A methionine on a helix of the target lies at the centre of this site, with a histidine and a tyrosine a turn further along and a phenylalanine from another helix nearby. The target is an HTH gntR-type domain-containing protein from Eubacteriales, possibly just one domain of it, and the binder is a nanobody, numbered sequentially along its chain. Every structure and every statement about binding here comes from computational prediction, not measurement.

Target: MKADQGNNLSEMVYHYLLDMILSMKIKPGDRIPEARIATQFGISRTPIRDAMKQLANDGILNIYPNRFAEVKM

Starting nanobody: QVQLQESGGGSVQAGGSLRLSCVASGSILFILSMDWYRQAPGKQRELVAGIPGVEDIKYGDFVKGRFTISRDNAKNTVYLQMDSLKPEDTAVYYCAARIYQEGRGFQTYWGHGTQVTVSS

Predicted structure:
């Protein structure tokens, strides 16, 4: 029930990252700057990690055991 | 509906200072960036200061350390502190913002502008 606001932020971050990747501002092989996004957007890491998981499920990111993600080719 | 409103423009003598403000209001889920542009008569609009996403703050070459952009996210407000003003800084200053709205995604909005006039 309270997931709606978290879902909205996760969707915002998903679209932000996708736009950055499609415009080549984040290039194949680049790591997603999770901590920087959290600090500059003033949001927790939870919606960012949720967005990264969605992008990985869509075949756009690789997620590694040490919890960083990078853009696939 | 999203609106951006600039304020703080006016007339000053060369060497003076002004502080511009821009407030965003309306149906806003998240403000990605708020930037300042300027346009003098007969010239193209040019970036004064901005933050492209999570990248570093960027200033136009003409700024040369005289202006400082800052942002108060709690108030949906961006500021431009303008010091050591020169007559060539005379222009209309515009606020621009990339804003995420539920159901619309990211959209770019522009303010109406505020006049800055610097006399010698």
């Amino acid at each position: 029930m309270k997931a709606d606001q978290g879902n909205n932020l996760s969707e915002m971050v998903y679209h932000y990252l996708l736009d950055m990747i499609l415009s080549m501002k984040i290039k194949p092989g680049d790591r997603i700057p999770e901590a920087r996004i959290a600090t500059q957007f003033g949001i927790s890491r939870t919606p960012i990690r949720d967005a990264m998981k969605q992008l990985a499920n869509d075949g756009i990111l690789n997620i590694y055991p040490n919890r960083f993600a990078e853009v696939k080719m | 509906q999203v609106q951006l409103q600039e304020s703080g423009g006016g007339s000053v003598q060369a060497g003076g200072s002004l502080r511009l403000s821009c407030v965003a209001s309306g149906s806003i889920l998240f403000i990605l960036s708020m930037d300042w542009y300027r346009q003098a008569p007969g010239k193209q609009r040019e970036l004064v200061a901005g933050i492209p996403g999570v990248e570093d703050i960027k200033y136009g070459d003409f700024v040369k350390g005289r202006f400082t952009i800052s942002r108060d996210n709690a108030k949906n407000t961006v500021y431009l502190q303008m010091d050591s003003l020169k007559p060539e800084d005379t222009a209309v200053y515009y606020c621009a913002a990339r804003i995420y709205q539920e159901g619309r995604g990211f959209q770019t909005y522009w303010g109406h502008g505020t006049q800055v006039t610097v006399s010698s």

That methionine is the target's M12. The binder's CDR1 sets F30 against M12 and F41, L32 against Y16 and F41, and L29 against N8. In CDR2, V54 touches the target's I37, Q40 and F41 and hydrogen-bonds through its backbone to R36, which also forms a salt bridge with the binder's D56. From CDR3, Y100 and F106 cover M12 and H15, F106 also reaches Y16, and E102 rests on N8. Each trial is compared with the reference, the best design so far.

The first trial, L32Y, comes out behind in the prediction. The binder's leucine fits against the target's Y16 and F41, whereas with tyrosine the model cannot place the nanobody confidently. A larger, rigid ring with a hydroxyl may be too much for that space.

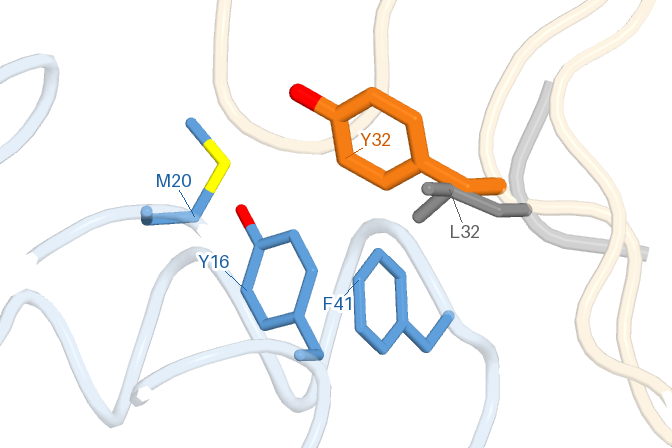
L32Y beside the target's Y16, M20 and F41, with the old side chain in gray, the new one in orange and target residues in blue. Dashes in these pictures mark polar contacts in a single prediction; the description keeps to bonds found in a majority of the models.

V54E+F106E is predicted to weaken binding, and no reliable pose emerges. Both substitutions put a carboxylate where a hydrophobic side chain covers the target, at I37 and F41 for V54 and at M12 and Y16 for F106. Burying charge is probably costly, though either could be responsible.

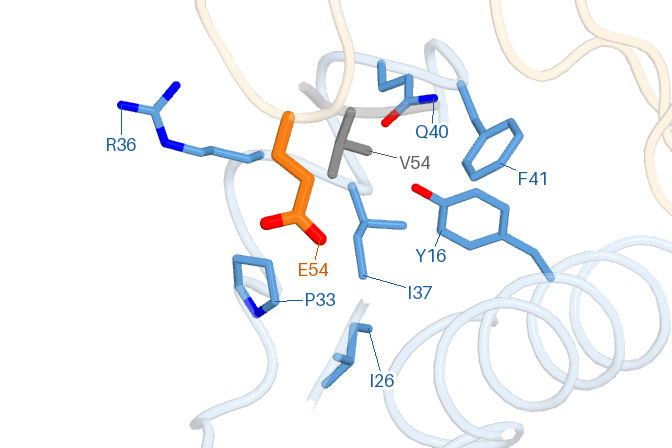
V54E with the target's R36, I37, Q40 and F41 among the surrounding residues.

L32M+D56A is less likely to bind, by the model, which again settles on no clear arrangement. Methionine brings a more flexible chain to the target's Y16 and F41, and alanine cannot make the salt bridge to R36. The two effects cannot be separated.

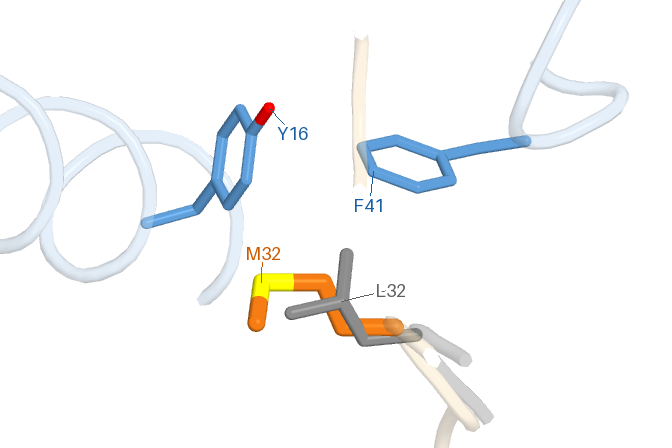
L32M next to the target's Y16 and F41.

P52F+Y100F comes out ahead in the prediction and becomes the reference. The proline makes no consistent contact, but F52 lies against the target's Y16, Q40 and F41. F100 keeps the tyrosine's contacts with M12 and H15 and adds E11. The nanobody also shifts, so that V54 gives up its backbone hydrogen bond to R36 for one to the backbone of Q40. Extra aromatic packing is a plausible explanation, but this trial cannot divide the credit.

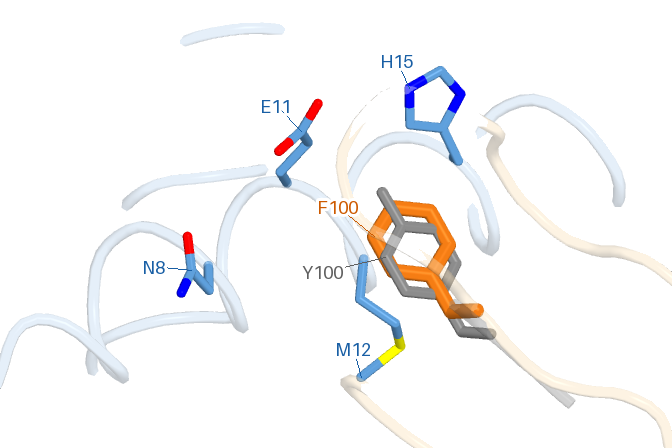
Y100F with the target's N8, E11, M12 and H15.

With G53Q+R98H, predicted binding weakens sharply and the pose becomes uncertain. In the reference, the binder's G53 just grazes the target's Q40, and its R98 forms a salt bridge with D19. Glutamine may crowd the loop or restrict its backbone, while histidine, shorter and mostly neutral, is a poor stand-in for arginine.

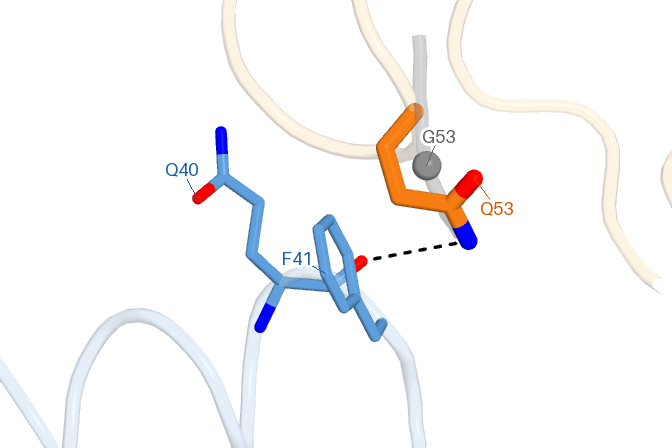
G53Q near the target's Q40 and F41.

F52L+G103E falls behind the reference in the prediction. Leucine still meets the target's Q40 and F41 but no longer reaches Y16. The binder's G103 lightly touches E11, whereas the glutamate finds no lasting partner and adds negative charge near that acid. Lost packing and repulsion could both contribute.

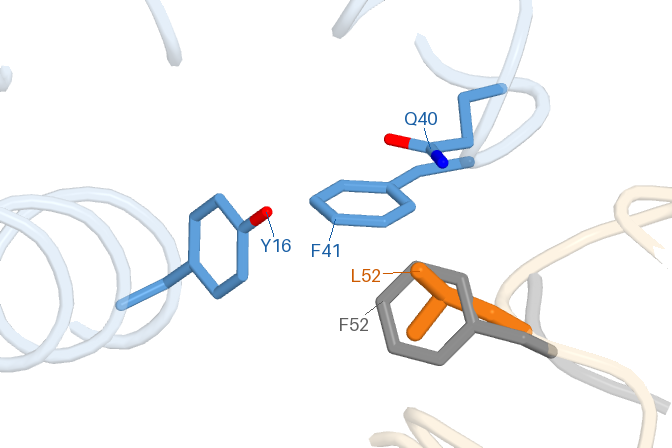
F52L with the target's Y16, Q40 and F41.

E102S is predicted to strengthen binding and is carried forward. In the reference, the binder's E102 sits close to the target's E11, acid beside acid. Serine removes that charge and hydrogen-bonds to E11 instead. With only one substitution the credit is clear, and the likely reason is that a repulsion has become an attraction.

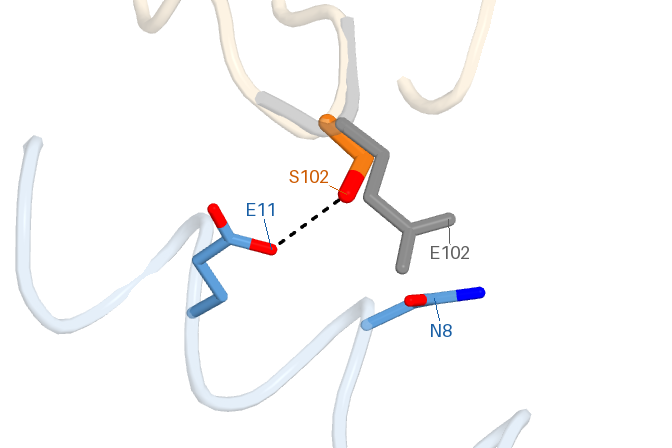
E102S beside the target's N8 and E11.

L29D+Q107N comes out about level in the prediction, so the reference stays. Aspartate keeps the leucine's contact with the target's N8 and adds a hydrogen bond to it. The binder's position 107 has no regular contact with either side chain.

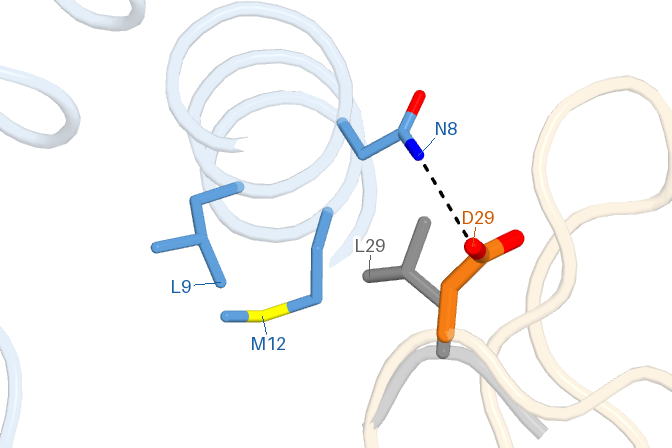
L29D with the target's N8, L9 and M12.

F52S is much less likely to bind, by the model. The binder's phenylalanine rests on the target's Y16 and F41, but serine holds on to neither, and the nanobody adopts a different pose. This isolates F52 as important, presumably because a small polar group cannot cover those aromatic rings.

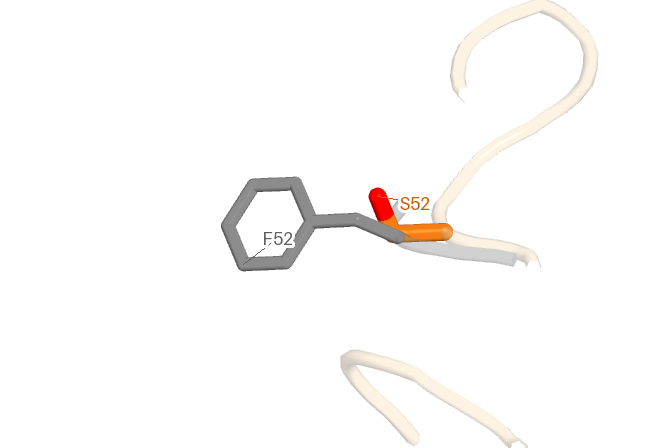
F52S, with the old binder laid onto the new pose and no target residue close enough to be drawn.

M34F leaves predicted binding essentially unchanged and is not kept. Neither methionine nor phenylalanine at this CDR1 position engages the target steadily, so the extra aromatic surface apparently has nothing to offer the interface.

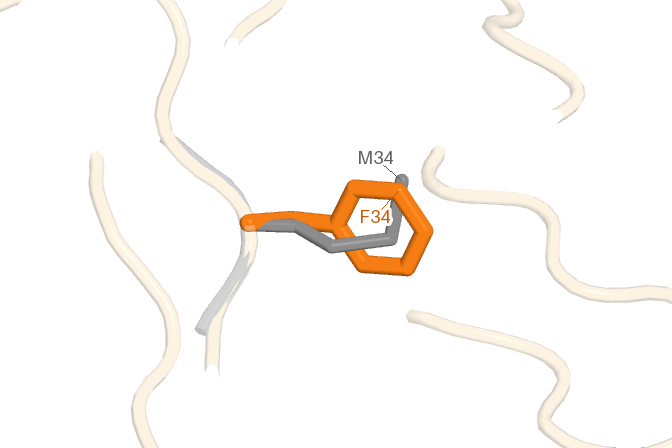
M34F, with no target residue close enough to be drawn.

L29D on its own ties with the reference in the prediction and is not adopted. Packing against the target's N8 gives way to a hydrogen bond with it. That bond may only just repay the lost packing and the cost of pulling water off a carboxylate.

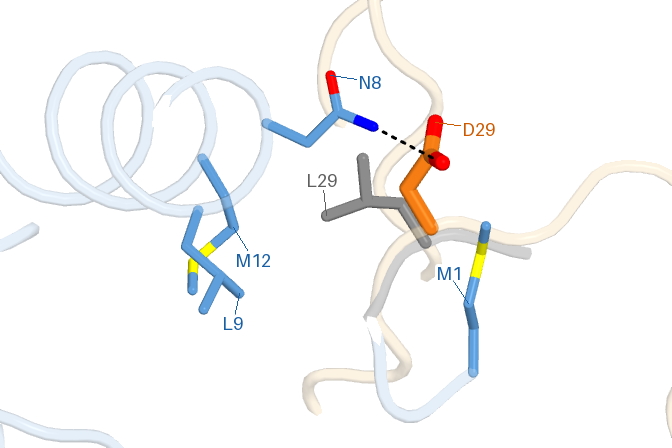
L29D near the target's M1, N8, L9 and M12.

D56T+F100Y comes out far behind in the prediction. The binder's position 56 only brushes the target's Q40, before and after. Tyrosine keeps the contacts with E11, M12 and H15 and even adds a hydrogen bond to E11, so the contacts do not explain the drop. The result is consistent with a preference for phenylalanine at 100, but the loss of the aspartate could equally matter.

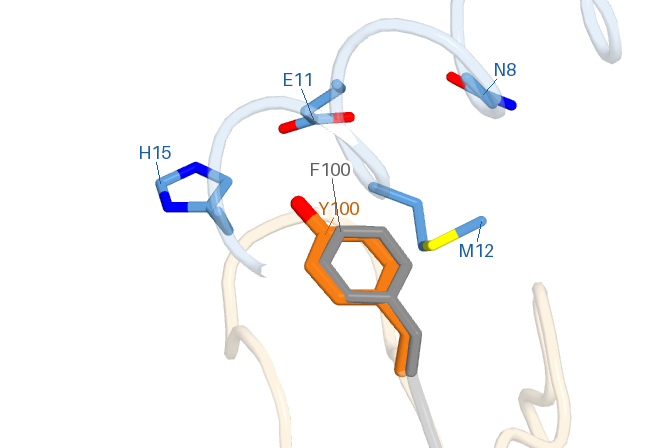
F100Y with the target's N8, E11, M12 and H15.

F100W+F106Q is predicted to weaken binding greatly, leaving no trustworthy pose. The binder's two phenylalanines share the target's M12 and H15. Tryptophan may be too bulky at one position, and glutamine too polar to replace the ring that also meets Y16 at the other.

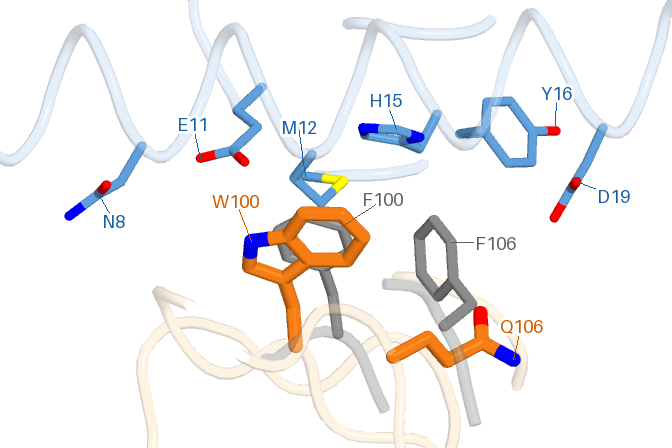
F100W and F106Q with the target's E11, M12, H15, Y16 and D19.

L29D+I57K+K58T+Q107N is more likely to bind, by the model, and takes over as the reference. D29 both packs against the target's N8 and hydrogen-bonds to it, while the binder's positions 57, 58 and 107 stay out of steady contact. Since L29D makes no clear difference alone or with Q107N, the gain seems to need one or both CDR2 substitutions, perhaps together with the others. They might alter how the loop sits, but the contacts offer no explanation.

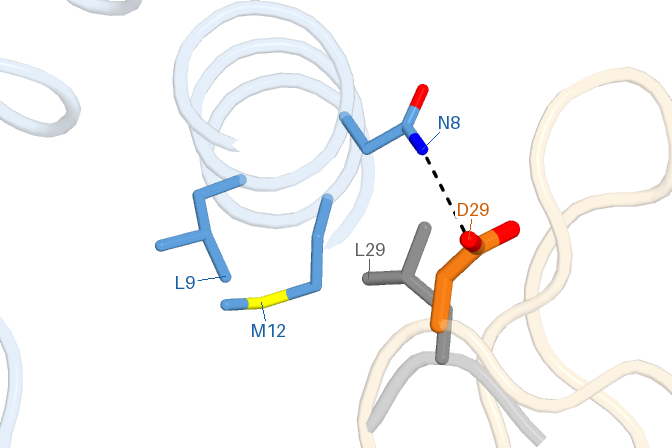
L29D beside the target's N8, L9 and M12.

For D29Y+F30V, the prediction is a steep fall, with no dependable placement of the nanobody. Tyrosine replaces the small partner of the target's N8 with a bulky ring, and valine is probably too short to span M12 and F41 as the binder's F30 does. Either could be to blame.

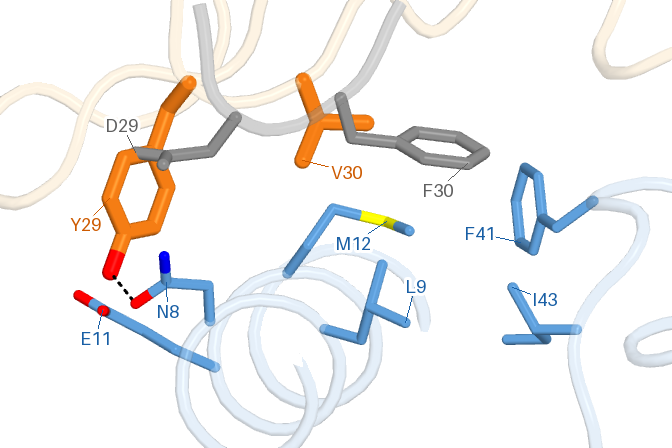
F30V and D29Y with the target's N8, L9, M12, F41 and I43.

L32Y+F52G+F100Y+F106W lands far behind in the prediction and has no well-defined pose. Glycine strips away the ring lying on the target's Y16, Q40 and F41, while the other substitutions enlarge side chains already in contact. L32Y and the loss of F52 are each unfavorable alone in earlier trials, so this says little about tryptophan at 106.

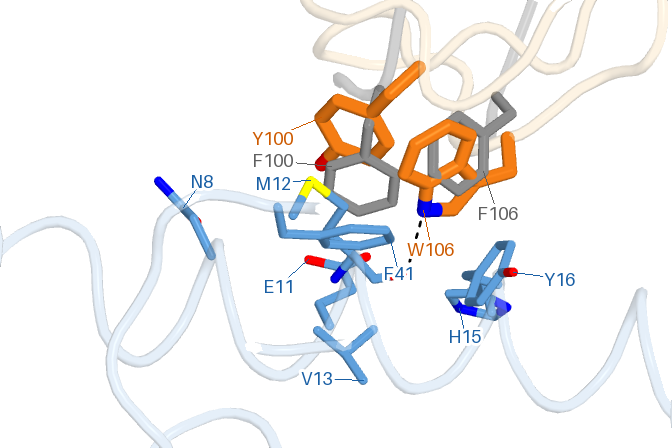
F106W and F100Y with the target's E11, M12, H15, Y16 and F41.

L32Y+V54D+F100S+F106S is also far less likely to bind, by the model, and its pose is unresolved. The serines remove both CDR3 rings from the target's M12 and H15, aspartate puts charge where valine meets F41, and tyrosine again replaces L32. Most likely too little of the hydrophobic interface survives.

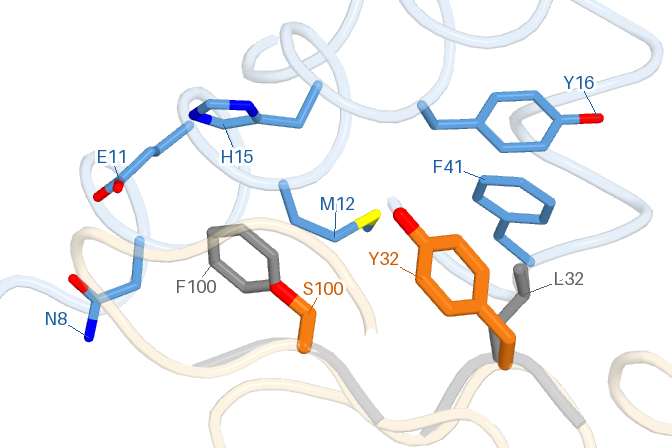
L32Y and F100S, with the variant laid onto the earlier design's pose, near the target's M12, H15, Y16 and F41.

The best design overall carries L29D+P52F+I57K+K58T+Y100F+E102S+Q107N. It comes out far ahead of the starting nanobody in the prediction, although confidence in its modelled interface is only moderate.

Final nanobody: QVQLQESGGGSVQAGGSLRLSCVASGSIDFILSMDWYRQAPGKQRELVAGIFGVEDKTYGDFVKGRFTISRDNAKNTVYLQMDSLKPEDTAVYYCAARIFQSGRGFNTYWGHGTQVTVSS

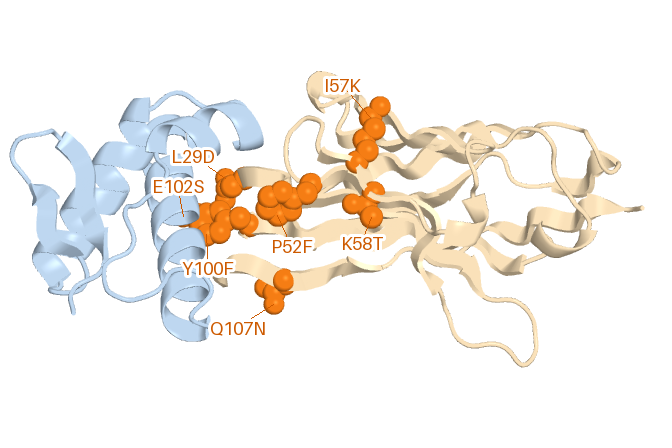
The whole final complex, with the target in pale blue, the binder in pale orange and the side chains that differ from the start as orange spheres.

The predictions favor a binder that covers the target's M12, H15, Y16 and F41 with well-fitted hydrophobic side chains. The clearest cases are phenylalanine at the binder's position 52 and leucine, rather than tyrosine, at 32, both against Y16 and F41. The binder's F30, V54, F100 and F106 complete that surface, though they change only alongside other positions, so their individual worth is less certain.

Around the rim, the model prefers polar partners suited to the target's groups. E11 is best met by a small neutral donor such as the binder's S102, with the backbone of G103 also bonding to it. Q40 hydrogen-bonds to the binder's D56 and V54 backbone, and N8 accepts leucine or aspartate at 29 about equally. Keeping G53 and R98 is prudent, since changing them together fares badly. The predictions argue against an acid next to E11, against charged or small polar residues over the hydrophobic patch, and against assuming that a bigger ring or an extra hydrogen bond will help.